The target was a protein from an Ignavibacteria bacterium, annotated as argininosuccinate lyase and possibly representing only one domain. Its site consisted of β-strands and adjoining loops, with backbone available for strand pairing beside a nonpolar patch and several charged residues.

Target sequence: MKKAFYLAVFAVLFFAASQEVSAQAAQDFTLVNQTGVSIYQLHVSPSDTKMWGDDVLASGVLNSGTQTGIVFSPANEVCLYDIKVTDKDGSSLYWTGVDLCKYAEITLYYDFDKAEGTATFK

Starting sequence of the 94-residue minibinder: QRLVHYSVVIEFDDDSMEMINRTATEDEAPASLEAVLASYDLERIRSVRVELPADREAVARALADVLAERLGGDPDRFQIELEDDFVPRFPARR

Co-folded model of the target and the binder:
Amino acid sequence: MKKAFYLAVFAVLFFAASQEVSAQAAQDFTLVNQTGVSIYQLHVSPSDTKMWGDDVLASGVLNSGTQTGIVFSPANEVCLYDIKVTDKDGSSLYWTGVDLCKYAEITLYYDFDKAEGTATFK
Amino acid sequence: QRLVHYSVVIEFDDDSMEMINRTATEDEAPASLEAVLASYDLERIRSVRVELPADREAVARALADVLAERLGGDPDRFQIELEDDFVPRFPARR
């Protein structure tokens, strides 16, 4: 919506104004892949279910050095989630009990020399 | 020697958080945890939580001793969580 102050001058603009309403769930987050490998599967499931749901990337691949938005629709009351990423060979790394109502940016790292996975949450 | 997988969850004073996944032998797990903590400025740390499998209580006690020593013995600054369904992390690549 640009401006209502032109209302008296441009009646034709009255029909062009459509305000886009952004509905964002508290659990929406950005996933940043800095692991050095491509992520082929991503699972994000409520911690209390102790079960993995469907792969939220579907047929997509999240290459190292890239990021994607993960959108929850509809919004819900669950804040604690488990996150699992899986590479092309089926190897997985996961983090449990992540408060997605508090953190909106997750960056994943992996140190191959130490065999150490790290995630930062902001 | 039996391997143990554990996670170190660090909450910082600025409300950011970091989760570090580790694998070590049970005898080396305390030194492994000390090495993780040595890479941080402990004054920036609000709290540390360590998570590991529920069948590793002796390891959990040894890790709690490391946390108590490094975090000044304040029980509000650390906790150990034993998880019944703790799943192993990535296998070593290559």

All structures and effects on binding came from computation rather than experiment.

In the starting model, the binder's second strand paired with target G117, A119 and F121, while its C-terminal loop lay near target Y94. Each mutant was compared with the reference, the best design up to that point, and substitutions were carried forward only where stated.

The first mutant changed V to T at position 87, a loop residue whose backbone hydrogen-bonded to target Y94. The substitution was predicted to be neutral. T87 rested against Y94 instead, perhaps trading one modest contact for another.

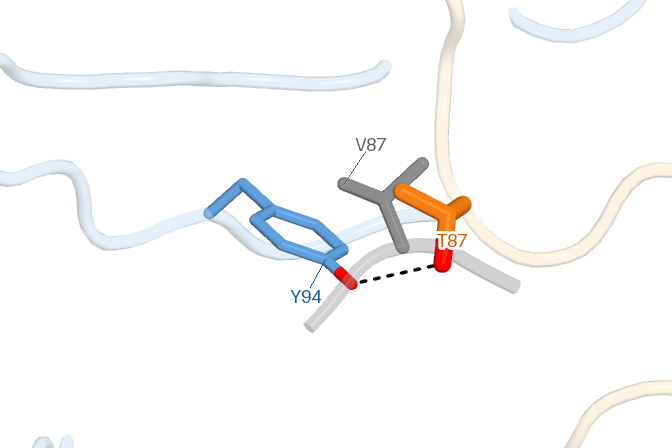
V to T at position 87 beside target Y94, with the old side chain gray, the new one orange and the target residue blue. Here and below, any dashes link polar atoms that lie close in one sampled model; the description keeps to bonds found in a majority of the models.

D to N at position 15 removed the charge from a second-strand residue with a backbone hydrogen bond to target Y103. This mutant scored level with the reference. N15 only grazed target K102 and Y103, and binder F90 lost its contacts with target S92, L93 and Y110, suggesting that these interactions were dispensable.

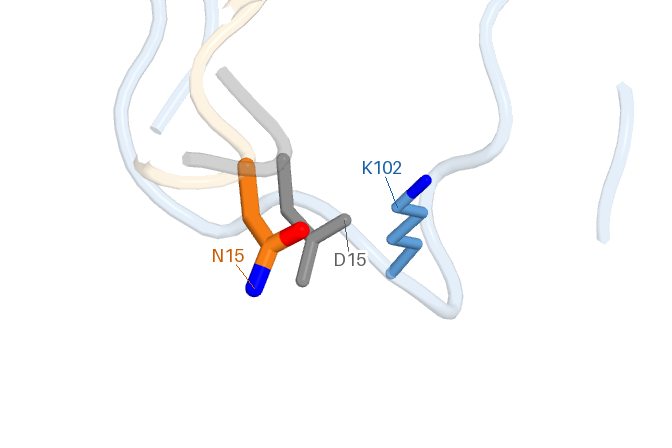
D to N at position 15, with target K102.

L to R at position 3 altered a loop residue that had no persistent contact with the target. The change was computed to be favorable, and the mutant became the reference. R3 made no lasting contact either, so the interface did not explain the gain.

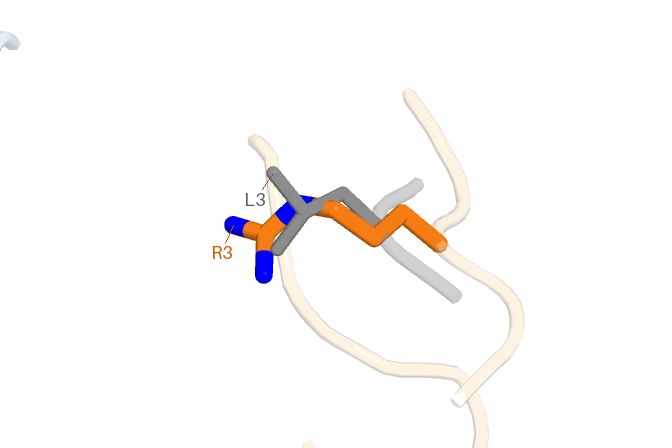
L to R at position 3, with no target residue near enough to draw.

At the binder's C-terminus, R to I at position 94 replaced another residue without a stable target partner. It was predicted to be harmless. I94 also remained unengaged, consistent with a position that contributed little.

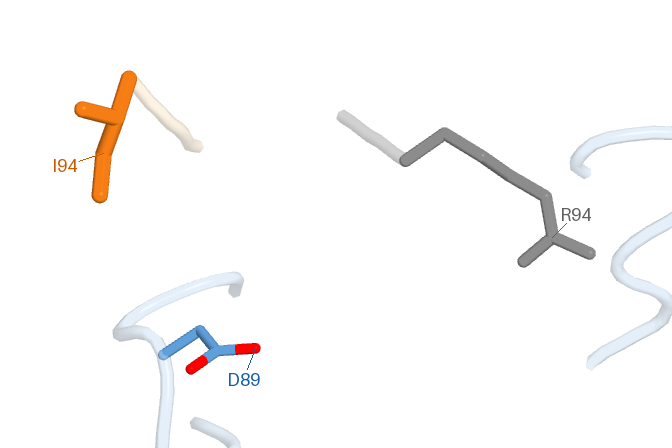
R to I at position 94, with target D89 and the old binder overlaid on the new pose.

Binder M17, in the second strand, lay against target Y103 and F121 and paired with the F121 backbone. M to K at position 17 was predicted to be strongly deleterious. The mutant could not be placed reliably on the target, plausibly because lysine brought a charge into a nonpolar contact.

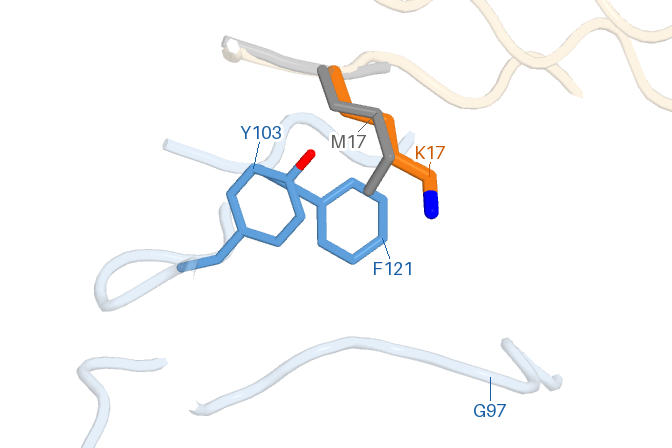
M to K at position 17, with target G97, Y103 and F121.

On the same face of the strand, M to Q at position 19 replaced a residue that contacted target W95, V98 and F121 and paired with the A119 backbone. The mutant scored below the reference. No dependable binding mode emerged. Glutamine is close to methionine in length, so its polar amide was the likely difficulty.

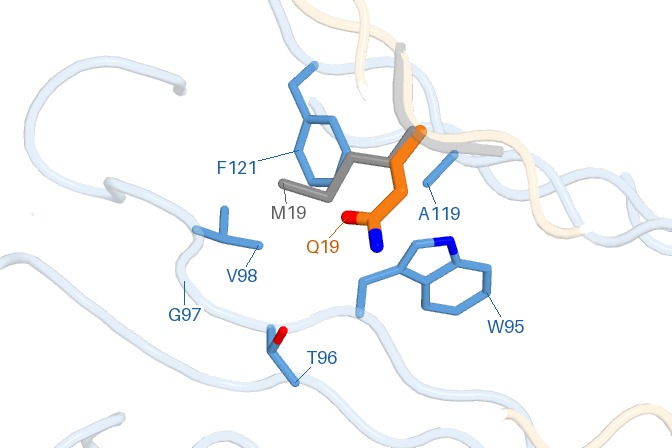
M to Q at position 19, with target W95, V98, A119 and F121.

T to P at position 23 changed a loop residue just beyond the second strand that lacked any consistent target contact. Predicted to be beneficial, the substitution was carried forward. P23 packed against target A115, and its ring may also have stiffened the exit from the strand.

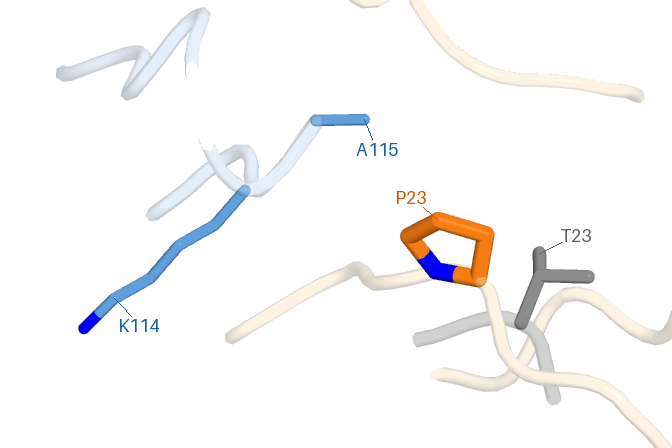
T to P at position 23, with target K114 and A115.

In the binder's C-terminal loop, F to M at position 90 removed a ring that lay on target S92, L93 and Y110. The computed effect was neutral. The binder shifted and M90 only brushed target S92 and Y94, implying that the aromatic packing was not essential.

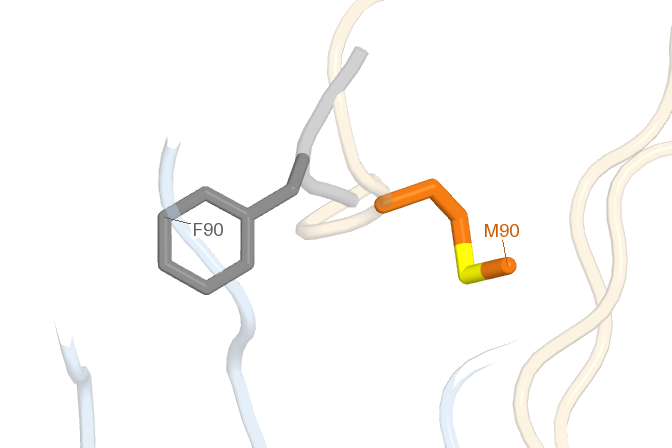
F to M at position 90, with the old binder overlaid on the new pose and no target residue near enough to draw.

M to Y at position 17 put an aromatic side chain where methionine met target Y103 and F121. This mutant scored far below the reference, and its placement on the target was uncertain. Together with the lysine result, this suggested that the site needed a side chain both nonpolar and slender.

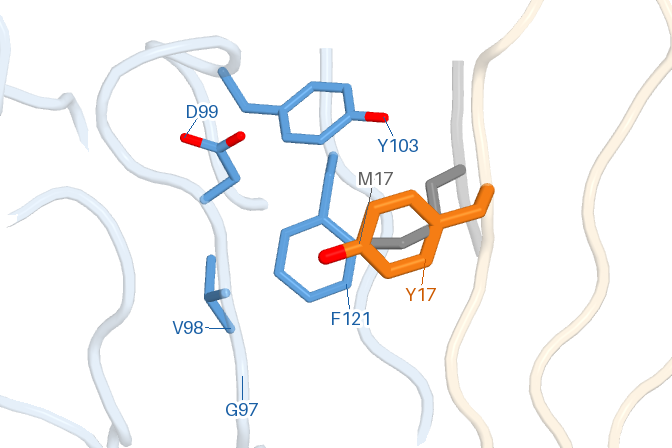
M to Y at position 17, with target V98, D99, Y103 and F121.

Binder R22, a loop residue, leaned against target E116 and formed a salt bridge with it. R to Q at position 22 was computed to be unfavorable. Q22 kept the packing but not the salt bridge, pointing to lost charge attraction as the probable cost.

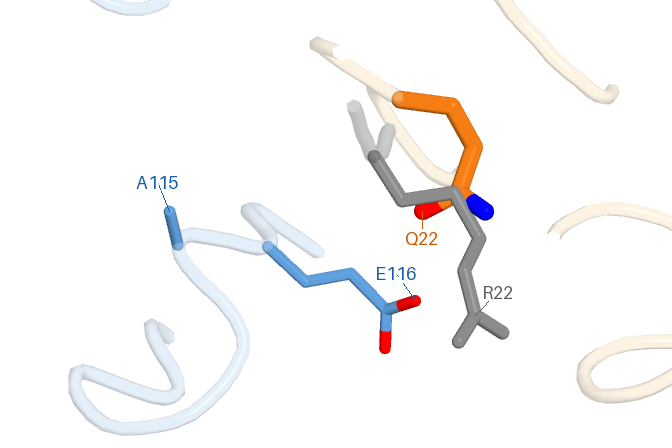
R to Q at position 22, with target A115 and E116.

F to I at position 90 exchanged the ring contacting target S92, L93 and Y110 for a branched aliphatic group. The substitution was predicted to be harmless. I90 lay loosely near target A115, E116 and G117, while binder P91 settled on target S92. The loop appeared able to adopt alternative arrangements of similar value.

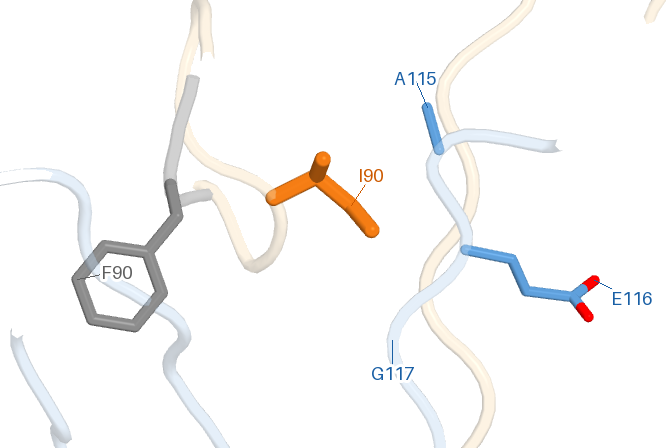
F to I at position 90, with target A115, E116 and G117 and the old binder overlaid on the new pose.

S to T at position 16 added a methyl group to a second-strand residue in marginal contact with target Y103 and F121. The mutant scored above the reference and replaced it. T16 packed against target K122, although binder D15 lost its backbone hydrogen bond to Y103. Both the new contact and threonine's preference for β-strands may have contributed.

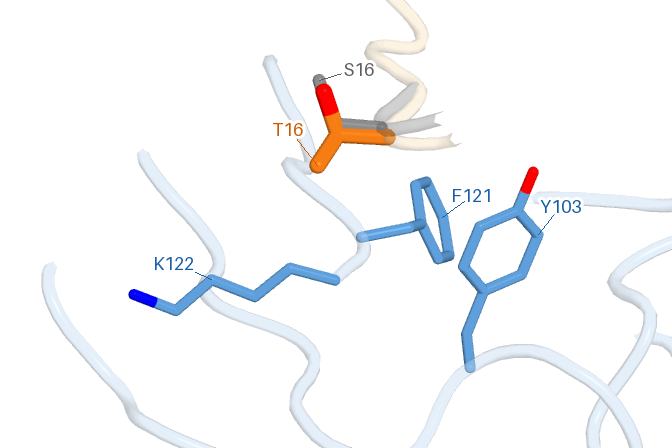
S to T at position 16, with target Y103, F121 and K122.

Farther along the strand, I to Y at position 20 enlarged a side chain that rested on target E116. It was predicted to be very harmful. Y20 contacted target T118 instead, and its bulky ring may have disturbed the fit of the paired strands.

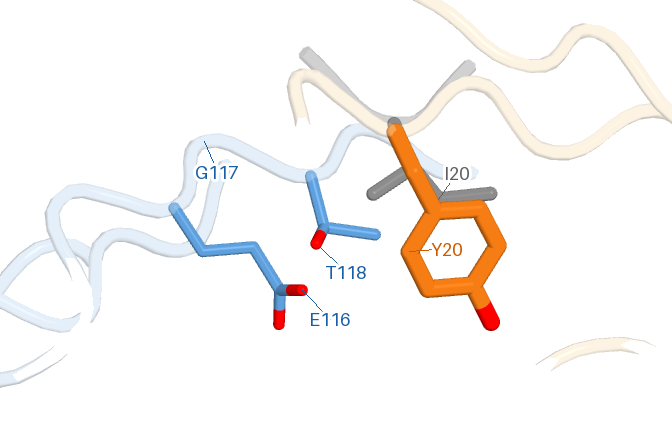
I to Y at position 20, with target E116, G117 and T118.

In the reference, binder loop residue P91 packed against target Y110 and made a backbone hydrogen bond to it. P to Y at position 91 was predicted to be deleterious. Y91 merely skimmed target S92, while binder V87 and R89 gained packing with target Y94. Those contacts apparently did not offset the loss of the Y110 interaction or of proline's rigidity.

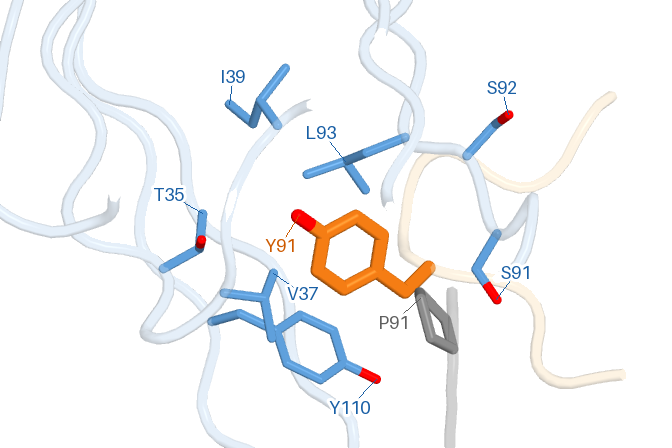
P to Y at position 91, with target residues including S92, L93 and Y110.

D to N at position 85 neutralized a loop residue that formed a salt bridge with target K50. The mutant scored about the same as the reference. N85 scarcely reached K50, so this charge pair seemed to matter less than the one between binder R22 and target E116.

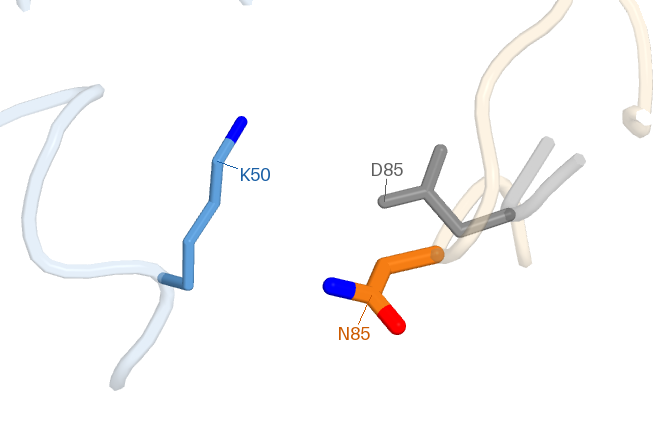
D to N at position 85, with target K50.

E to W at position 18 replaced a second-strand residue lying against target T120. The change was computed to be unfavorable. W18 covered both target T118 and T120, and binder E11 gained a salt bridge with target K102. These added contacts left the decline unexplained.

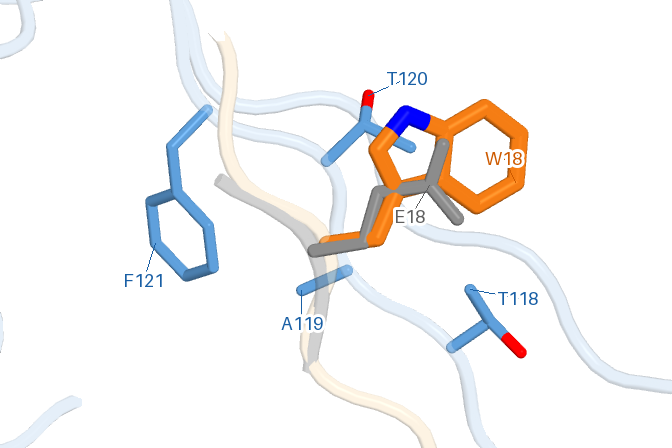
E to W at position 18, with target T118, A119, T120 and F121.

R to Y at position 89 altered a loop residue in glancing contact with target S92, L93 and Y94. Its effect was predicted to be neutral. Y89 had no regular target partner. Elsewhere, binder E51 gained a hydrogen bond to target T96 and binder T16 lost its packing with target K122, changes that may have balanced.

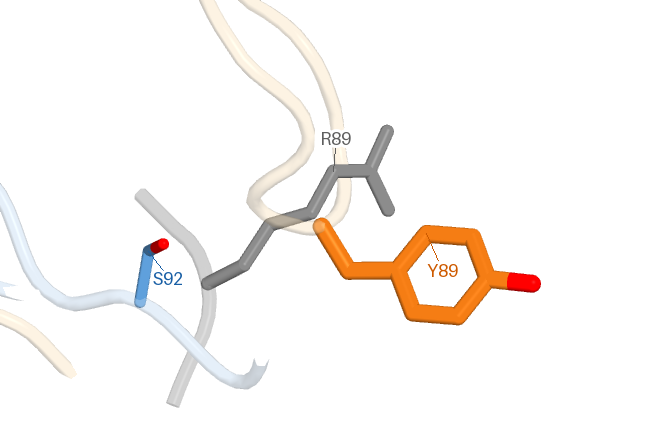
R to Y at position 89, with target S92.

I to P at position 20 introduced a cyclic residue into the second strand, where isoleucine contacted target E116. The substitution was predicted to be helpful and was retained. P20 only lightly met target E116, G117 and T118, and the binder moved on the site. Binder H5 gained packing with target Y94, binder M19 a backbone hydrogen bond to target W95, and binder E83 a salt bridge with target K50. Binder T16 and P23 lost their packing with target K122 and A115, respectively. Proline often disrupts strands, but here the flanking residues supplied the hydrogen bonds to the target, and the benefit may have come from repositioning.

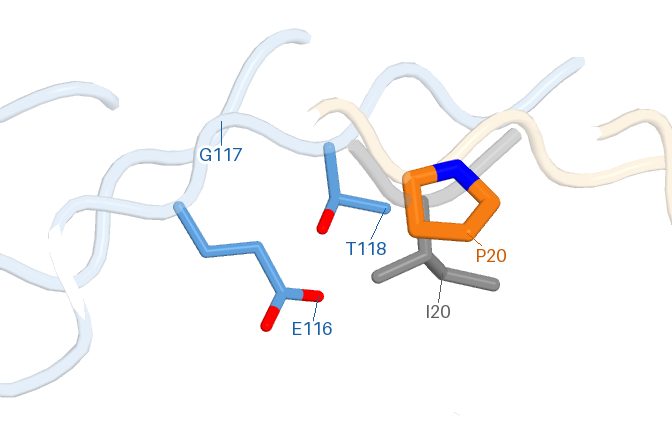
I to P at position 20, with target E116, G117 and T118.

This mutant was the best design overall, scoring far above the start with a confidently predicted interface. It combined L to R at position 3, S to T at position 16, I to P at position 20 and T to P at position 23.

Final sequence: QRRVHYSVVIEFDDDTMEMPNRPATEDEAPASLEAVLASYDLERIRSVRVELPADREAVARALADVLAERLGGDPDRFQIELEDDFVPRFPARR

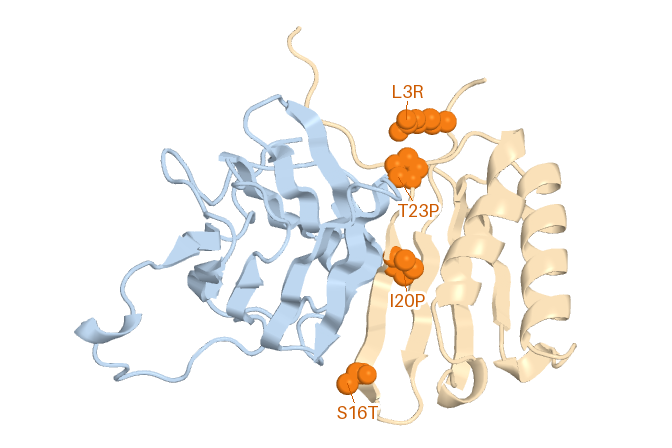
The final complex, with the target pale blue, the binder pale orange and side chains differing from the start shown as orange spheres.

Overall, the predictions favored a binder strand paired through positions 17, 19 and 21 with the backbone of target F121, A119 and G117. They favored flexible, nonpolar methionine at 17 and 19, against target W95, Y103 and F121, and a positive residue at 22 opposite target E116. Compact residues suited the surrounding positions, with threonine preferred at 16 and proline at 20 and 23, while arginine at 3 helped for no evident reason. Choices to avoid were lysine or tyrosine at 17, glutamine at 19 or 22, and large aromatic rings at 18 or 20. The binder's C-terminal loop, which finally lay around target K50 and W52, tolerated the substitutions tried at 85, 87, 89, 90 and 94 in earlier poses, but the predictions favored keeping proline over tyrosine at 91.